Student: A tryptophan lies among the strands that form this site on small ribosomal subunit protein bS6 from Chloroflexota, and the binder facing it is a nanobody.

The target sequence is: MREYEMTFIITPDLEQEQIDATIEEVQKLVVSQGGQVSKTDVWGRRRLAYPIRKKREGYYVVMQMQLPPEALKELDHSLKLNESILRYLIVRTDK

The starting nanobody is: QVQLVESGGGLVQPGRSLRLSCAASGYNISKRYAAWYRQAPGKQRELVASIDPFAAPEYADSVKGRFTISRDNGKNTVYLQMNSLKPEDTAVYYCNVGFRSYWGQGTQVTVSS

Computed backbone of the complex, before any changes:
Amino acid sequence: MREYEMTFIITPDLEQEQIDATIEEVQKLVVSQGGQVSKTDVWGRRRLAYPIRKKREGYYVVMQMQLPPEALKELDHSLKLNESILRYLIVRTDK
Amino acid sequence: QVQLVESGGGLVQPGRSLRLSCAASGYNISKRYAAWYRQAPGKQRELVASIDPFAAPEYADSVKGRFTISRDNGKNTVYLQMNSLKPEDTAVYYCNVGFRSYWGQGTQVTVSS
């Protein structure tokens, strides 16, 4: 188990219920990969430093999580396929 | 172990400037969220400034145009340049990384004539 921080940006085109569902989906994905989510912080809508898919803002979510390192590939693959997520960044925090 | 060490606080006269520094160890600040918060006596901790690679910097309304957040990735250090200081800026200033996960010990800023 290693510790990670993930920041992901949800498209601003969603209603709050859909945003909440996206967050829950990511939490369940982490658990399904043998990990756990220790903290989820929702920043809400923030302006992007540059446009992503023509969006100039998005909903920021930051998760503290623990995963076996072999699970990162599947997590990365799943996040890339999620059309509600504009961008994400995973950083190891226990290095 | 993540450690954040703030420095640069002190007692200054109104209208003067201070530069706060937050040196991080055990945490790489590059491409990640960093923020300065402050807490005045009897008040709740409030966001002063924040920065990350996905968003434009954000500032509390009370400091816009006077304070600037920045970072030096080579020194793994986050800065807060505070110009035109006012008595209302008197507070303990805290460095935060990891979106409220890691905090420094705080550095006191006192603005008084």

How do they meet?

Tutor: All structures and binding outcomes here come from computation, not experiment. Numbering runs sequentially along each chain, with no antibody scheme. The tryptophan is target Trp43, touched by binder Tyr33 in CDR1 and Phe99 in CDR3. In CDR2, Phe54 lies against target Thr7, Ile9, Tyr60, Arg87 and Leu89. Binder Asp52 and Glu58 form salt bridges with target Arg46, and binder Arg32 pairs with target Glu5.

Student: The first round changes binder Phe99 to Val. What happens?

Tutor: The modelled interface deteriorates. The ring rests on target Asp41, Trp43 and Val62, whereas the variant cannot be placed reliably. The shorter valine may fail to cover that surface in this setting.

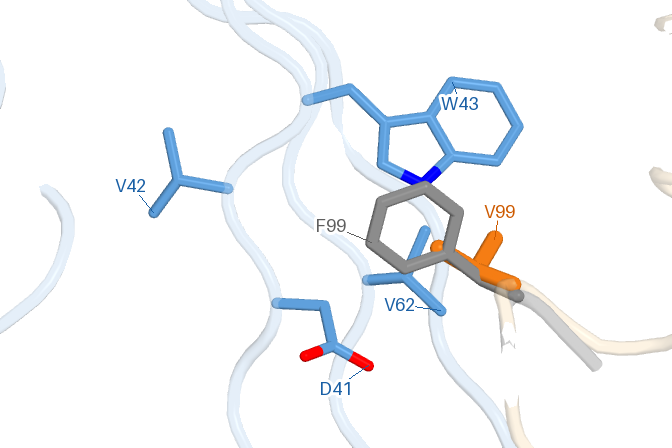
Phe99 to Val, laid onto the earlier pose, with the old side chain gray, the new one orange, and target Asp41, Trp43 and Val62 blue. The close-ups each come from a single predicted structure, whose polar contacts are dashed; the text goes by what most predictions agree on, which may be fewer bonds.

Student: What about Gly26 to Val, Ala55 to Ser and Phe99 to Tyr together?

Tutor: That is a predicted loss. Gly26 in CDR1 has no steady contact, Ala55 in CDR2 touches target Arg46, and tyrosine adds a hydroxyl to the ring beside target Trp43. With no dependable pose for the variant, the blame cannot be divided.

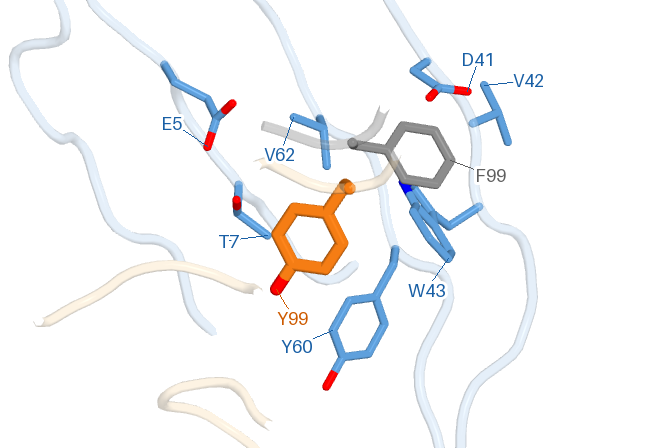
Phe99 to Tyr, with target residues including Glu5, Trp43, Tyr60 and Val62.

Student: And Phe99 to Tyr with Asn28 to Thr and Lys31 to Asn?

Tutor: Again the modelled interface deteriorates. In CDR1, Asn28 has no regular partner and Lys31 only grazes target Leu89; the variant's placement is uncertain. Tyrosine at 99 is a suspect, being shared with the previous round, but it is not isolated.

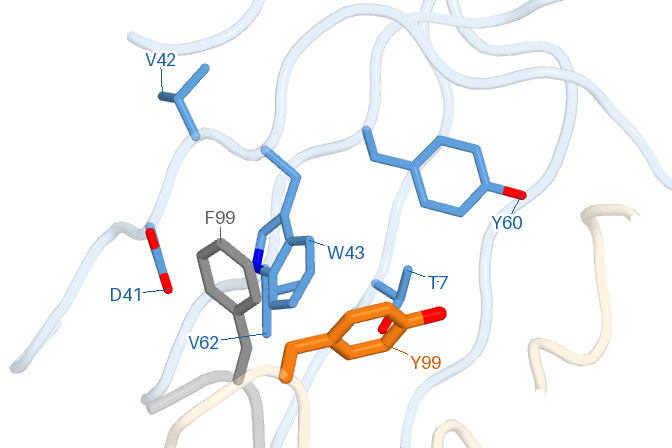
Phe99 to Tyr, near target Thr7, Asp41, Trp43, Tyr60 and Val62.

Student: How does Tyr27 to Ser fare alone?

Tutor: It brings a predicted loss, so the starting design remains the incumbent. This CDR1 tyrosine merely brushes target Glu5, yet with serine no convincing pose emerges. So faint a contact does not explain the result.

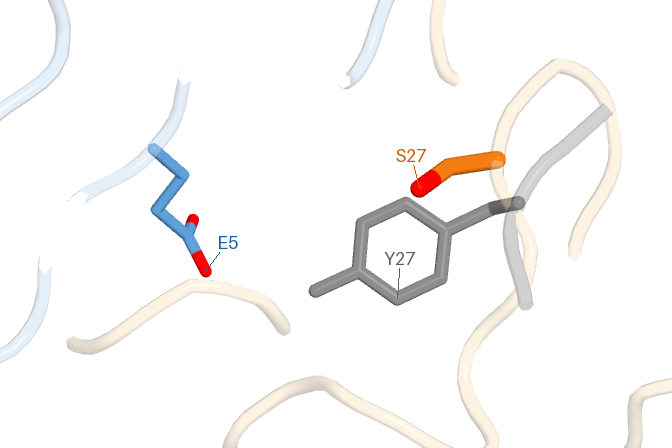
Tyr27 to Ser, shown with target Glu5.

Student: What does Glu58 to Tyr do?

Tutor: The modelled interface improves, and Tyr58 is carried forward. The CDR2 glutamate packs against target Arg46 and pairs with its charge, while the tyrosine has no steady contact. Elsewhere, binder Ala56 gains packing with target Ala49, and binder Arg32 leaves target Val91. These shifts do not clearly explain the gain, but they suggest that this salt bridge is dispensable.

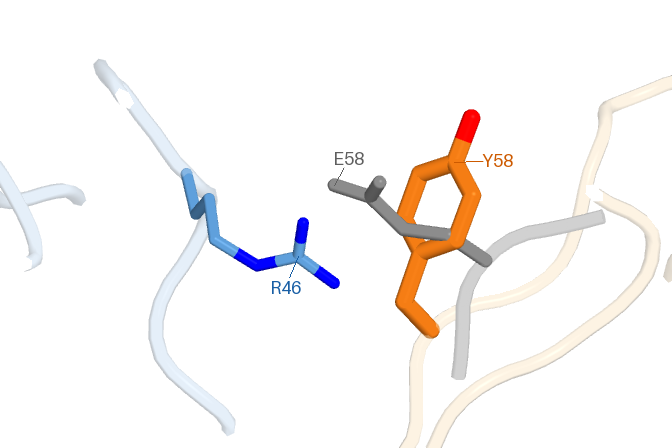
Glu58 to Tyr, shown with target Arg46.

Student: On that new incumbent, what comes of Tyr33 to Phe?

Tutor: A predicted loss. Tyr33 leans on target Trp43, and although phenylalanine keeps the ring, the variant has no trustworthy pose. The hydroxyl shows no hydrogen bond to the target, so the contacts leave this unexplained.

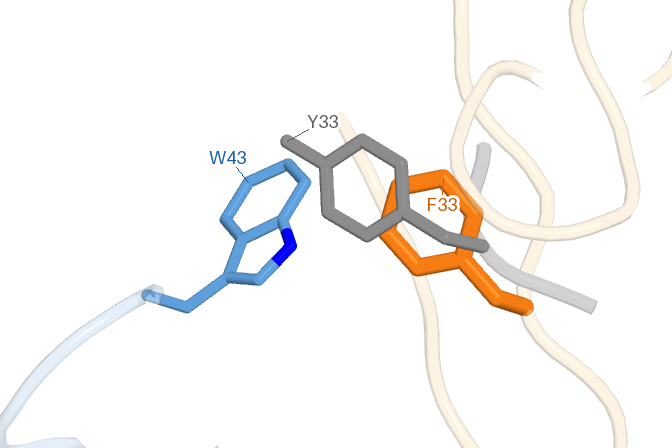
Tyr33 to Phe, beside target Trp43.

Student: Next come Tyr33 to Asn, Phe54 to Gly and Gly98 to Asp.

Tutor: The modelled interface deteriorates sharply, and the binder's position becomes unclear. The mutations remove the ring beside target Trp43 and the ring spread over target Thr7, Ile9, Tyr60, Arg87, Tyr88 and Leu89. They also put an acid where CDR3's Gly98 skims target Asp41. Lost packing and charge repulsion are both plausible causes.

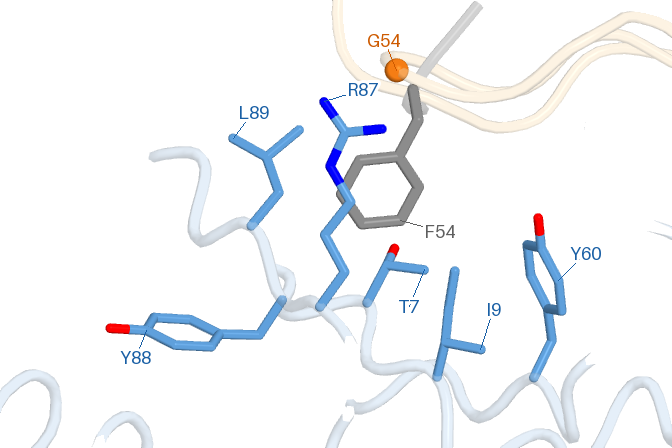
Phe54 to Gly, laid onto the earlier pose, with target Thr7, Ile9, Tyr60, Arg87, Tyr88 and Leu89.

Student: What about Asp52 to Glu, Phe99 to Thr and Ser101 to Gly?

Tutor: The predicted loss is large. In the incumbent, Asp52 touches and hydrogen-bonds to target Tyr60, Phe99 meets target Trp43, and Ser101 in CDR3 hydrogen-bonds to target Lys39. Lengthening the acid, removing the ring and deleting the serine hydroxyl could each disturb these contacts, but no reliable pose shows which matters.

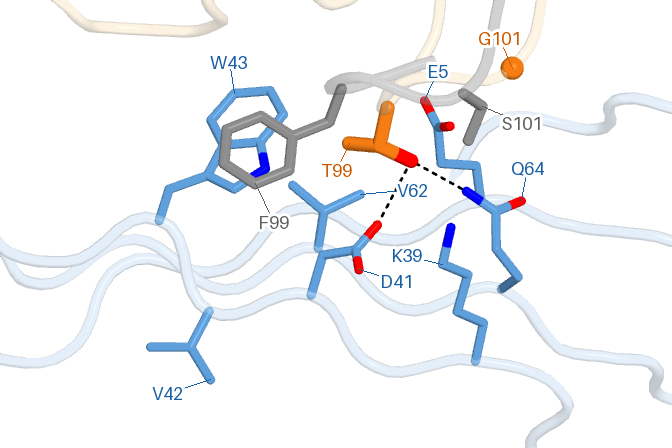
Phe99 to Thr and Ser101 to Gly, with target residues including Lys39, Asp41, Trp43 and Val62.

Student: How does Phe99 to Val fare now that Tyr58 is present?

Tutor: The modelled interface deteriorates badly. The ring against target Trp43 is gone, and the variant finds no settled placement. This incumbent, like the start, seems to depend on phenylalanine there.

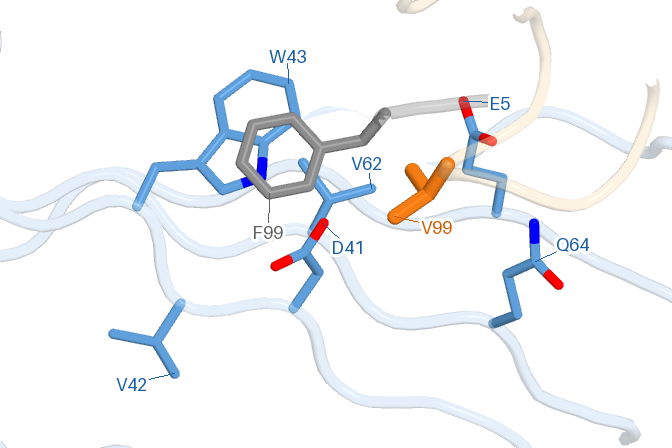
Phe99 to Val, near target Glu5, Asp41, Trp43, Val62 and Gln64.

Student: And Arg32 to Asn?

Tutor: That gives a large predicted loss. The CDR1 arginine lies against target Glu5 and Thr93 and forms a salt bridge with Glu5. Short, neutral asparagine probably cannot replace either the reach or the charge, though its own contacts are unresolved.

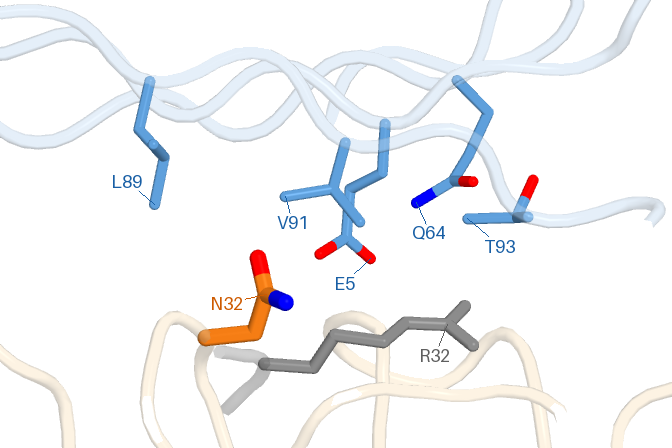
Arg32 to Asn, with target Glu5, Gln64, Leu89, Val91 and Thr93.

Student: What happens with Asp52 to Leu?

Tutor: It is a predicted gain, and this variant becomes the incumbent. Aspartate touches and hydrogen-bonds to target Tyr60, whereas leucine nestles against target Trp43, Arg46 and Tyr60. Aromatic rings and an arginine's carbon stem plausibly suit a nonpolar neighbour. The backbones of binder Pro53 and Ala55 now hydrogen-bond to Tyr60, and that of Phe54 to the backbone of target Ala49. In exchange, Phe54 loses target Thr7 and Tyr88, and binder Ala56 loses its packing with Ala49.

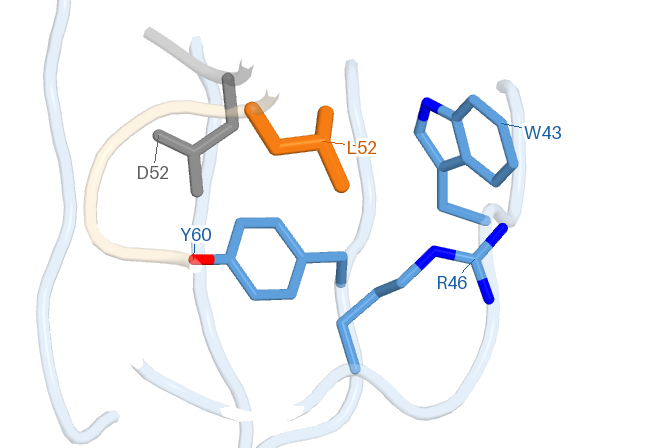
Asp52 to Leu, with target Trp43, Arg46 and Tyr60.

Student: With Leu52 in place, what does Tyr33 to Phe do?

Tutor: The modelled interface is essentially unchanged, and the incumbent keeps Tyr33. Either ring rests on target Trp43. The hydroxyl appears unimportant here, although removing it is costly in the earlier design with Asp52.

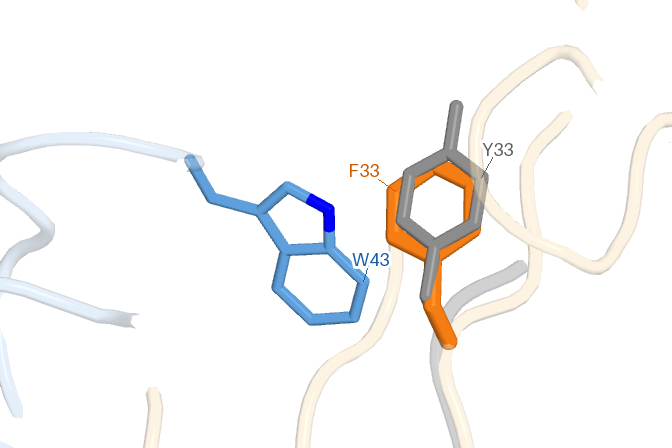
Tyr33 to Phe, shown with target Trp43.

Student: What about Tyr33 to Phe, Ala34 to Val and Phe99 to Val together?

Tutor: The modelled interface improves greatly, and all three mutations are carried forward. Phe33 keeps the contact with target Trp43, while position 34 in CDR1 has no steady contact before or after. Where Phe99 touches target Asp41 and Trp43, Val99 fits against target Glu5, Trp43 and Val62. The backbones of Val99 and binder Arg100 now hydrogen-bond to Glu5, which loses its salt bridge with binder Arg32. Binder Tyr27 and Ala56 gain packing with target Val91 and Arg47 respectively, and binder Ser101 lets go of target Lys39.

Perhaps the smaller residue lets the CDR3 backbone approach Glu5. Yet valine alone is a predicted loss in both earlier settings, so any benefit presumably needs Leu52, Phe33 or Val34. The credit belongs to the combination.

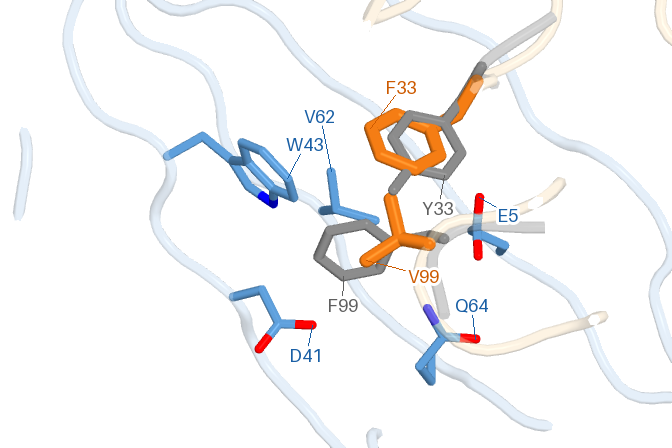
Phe99 to Val and Tyr33 to Phe, with the old binder laid onto the new pose, near target Glu5, Asp41, Trp43, Val62 and Gln64.

Student: How does Asn28 to Thr fare on this incumbent?

Tutor: It produces a large predicted loss. Neither residue holds a steady target contact, yet binder Tyr27 leaves target Val91, Val99 leaves target Trp43, and the Arg100 backbone loses its bond to target Glu5. The effect looks indirect, perhaps because branched threonine changes the shape of CDR1.

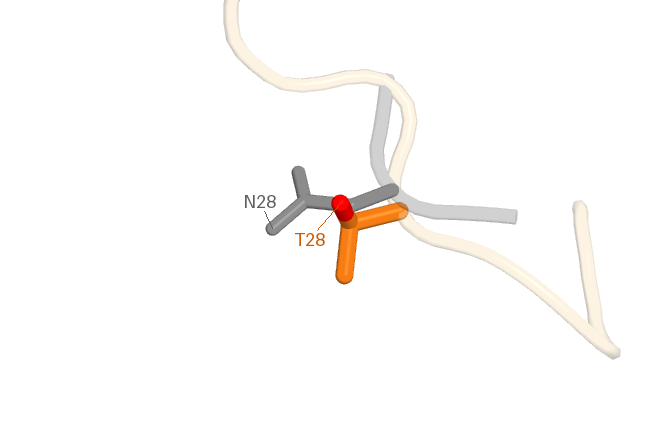
Asn28 to Thr, with the old binder laid onto the new pose and no target residue near enough to draw.

Student: And Leu52 to Asp?

Tutor: The modelled interface deteriorates steeply. Leucine's fit against target Trp43, Arg46 and Tyr60 gives way to an uncertain pose. Both directions of this swap suggest a preference for nonpolar packing, despite the nearby positive charge.

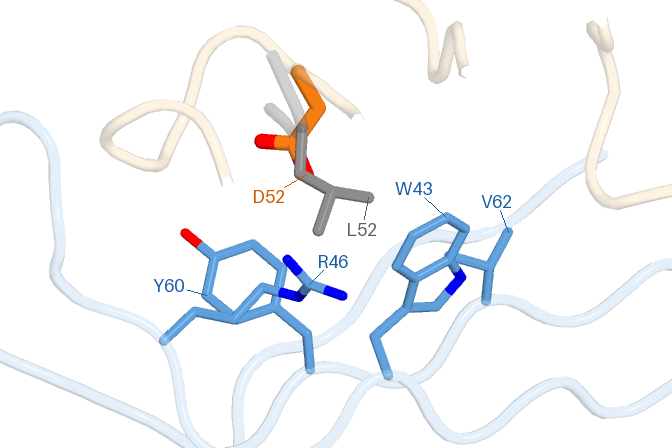
Leu52 to Asp, with target Trp43, Arg46, Tyr60 and Val62.

Student: What does Tyr27 to Ser do in this setting?

Tutor: The result is a large predicted loss. Tyrosine reaches target Val91, while serine has no lasting contact. Binder Val99 trades its packing with target Glu5 and Trp43 for target Gln64, and the Arg100 backbone bond to Glu5 disappears. Binder Arg32 regains its salt bridge with Glu5, apparently without compensating. The ring may help position both loops.

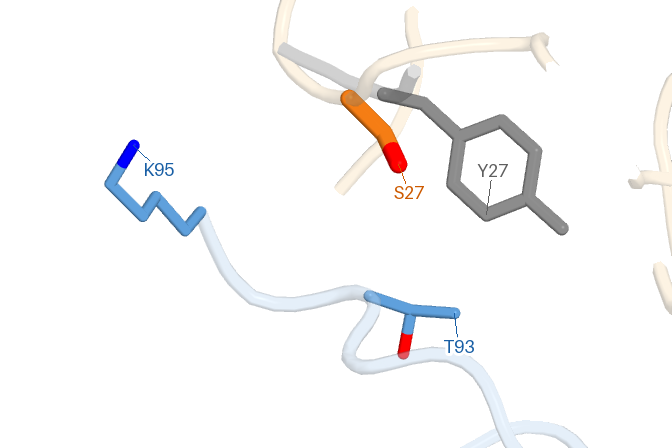
Tyr27 to Ser, with the old binder laid onto the new pose, and target Thr93 and Lys95.

Student: Which design is best overall?

Tutor: The incumbent from round thirteen, a large predicted gain over the start with a confidently modelled interface. It carries Tyr33 to Phe, Ala34 to Val, Asp52 to Leu, Glu58 to Tyr and Phe99 to Val.

Its sequence is: QVQLVESGGGLVQPGRSLRLSCAASGYNISKRFVAWYRQAPGKQRELVASILPFAAPYYADSVKGRFTISRDNGKNTVYLQMNSLKPEDTAVYYCNVGVRSYWGQGTQVTVSS

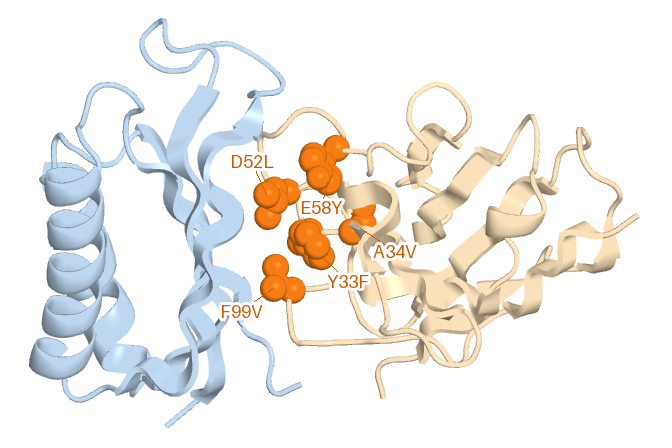
The whole final complex, with the target pale blue, the binder pale orange, and side chains that differ from the start as orange spheres.

Student: So what does this target want from a binder?

Tutor: The predictions favor nonpolar side chains around target Trp43, supplied by binder Phe33, Leu52, Val99 and framework Leu47. They favor a ring at binder position 27 against target Val91, and the best design keeps Phe54 against target Ile9, Arg87 and Leu89. Much of the polar contact comes from the binder's backbone, with CDR2 bonding to target Arg47, Ala49 and Tyr60, and CDR3 to target Glu5. Binder Arg100 adds a salt bridge with target Asp41, though it sits near the like charge of target Lys39.

In the binder, the predictions argue against aspartate at 52, serine at 27, threonine at 28 and, in the setting tried, asparagine in place of Arg32. They give no reason to preserve acids just to pair with target Arg46. At binder position 99 they favor phenylalanine in the earlier designs, and valine only in the company of Phe33, Val34 and Leu52.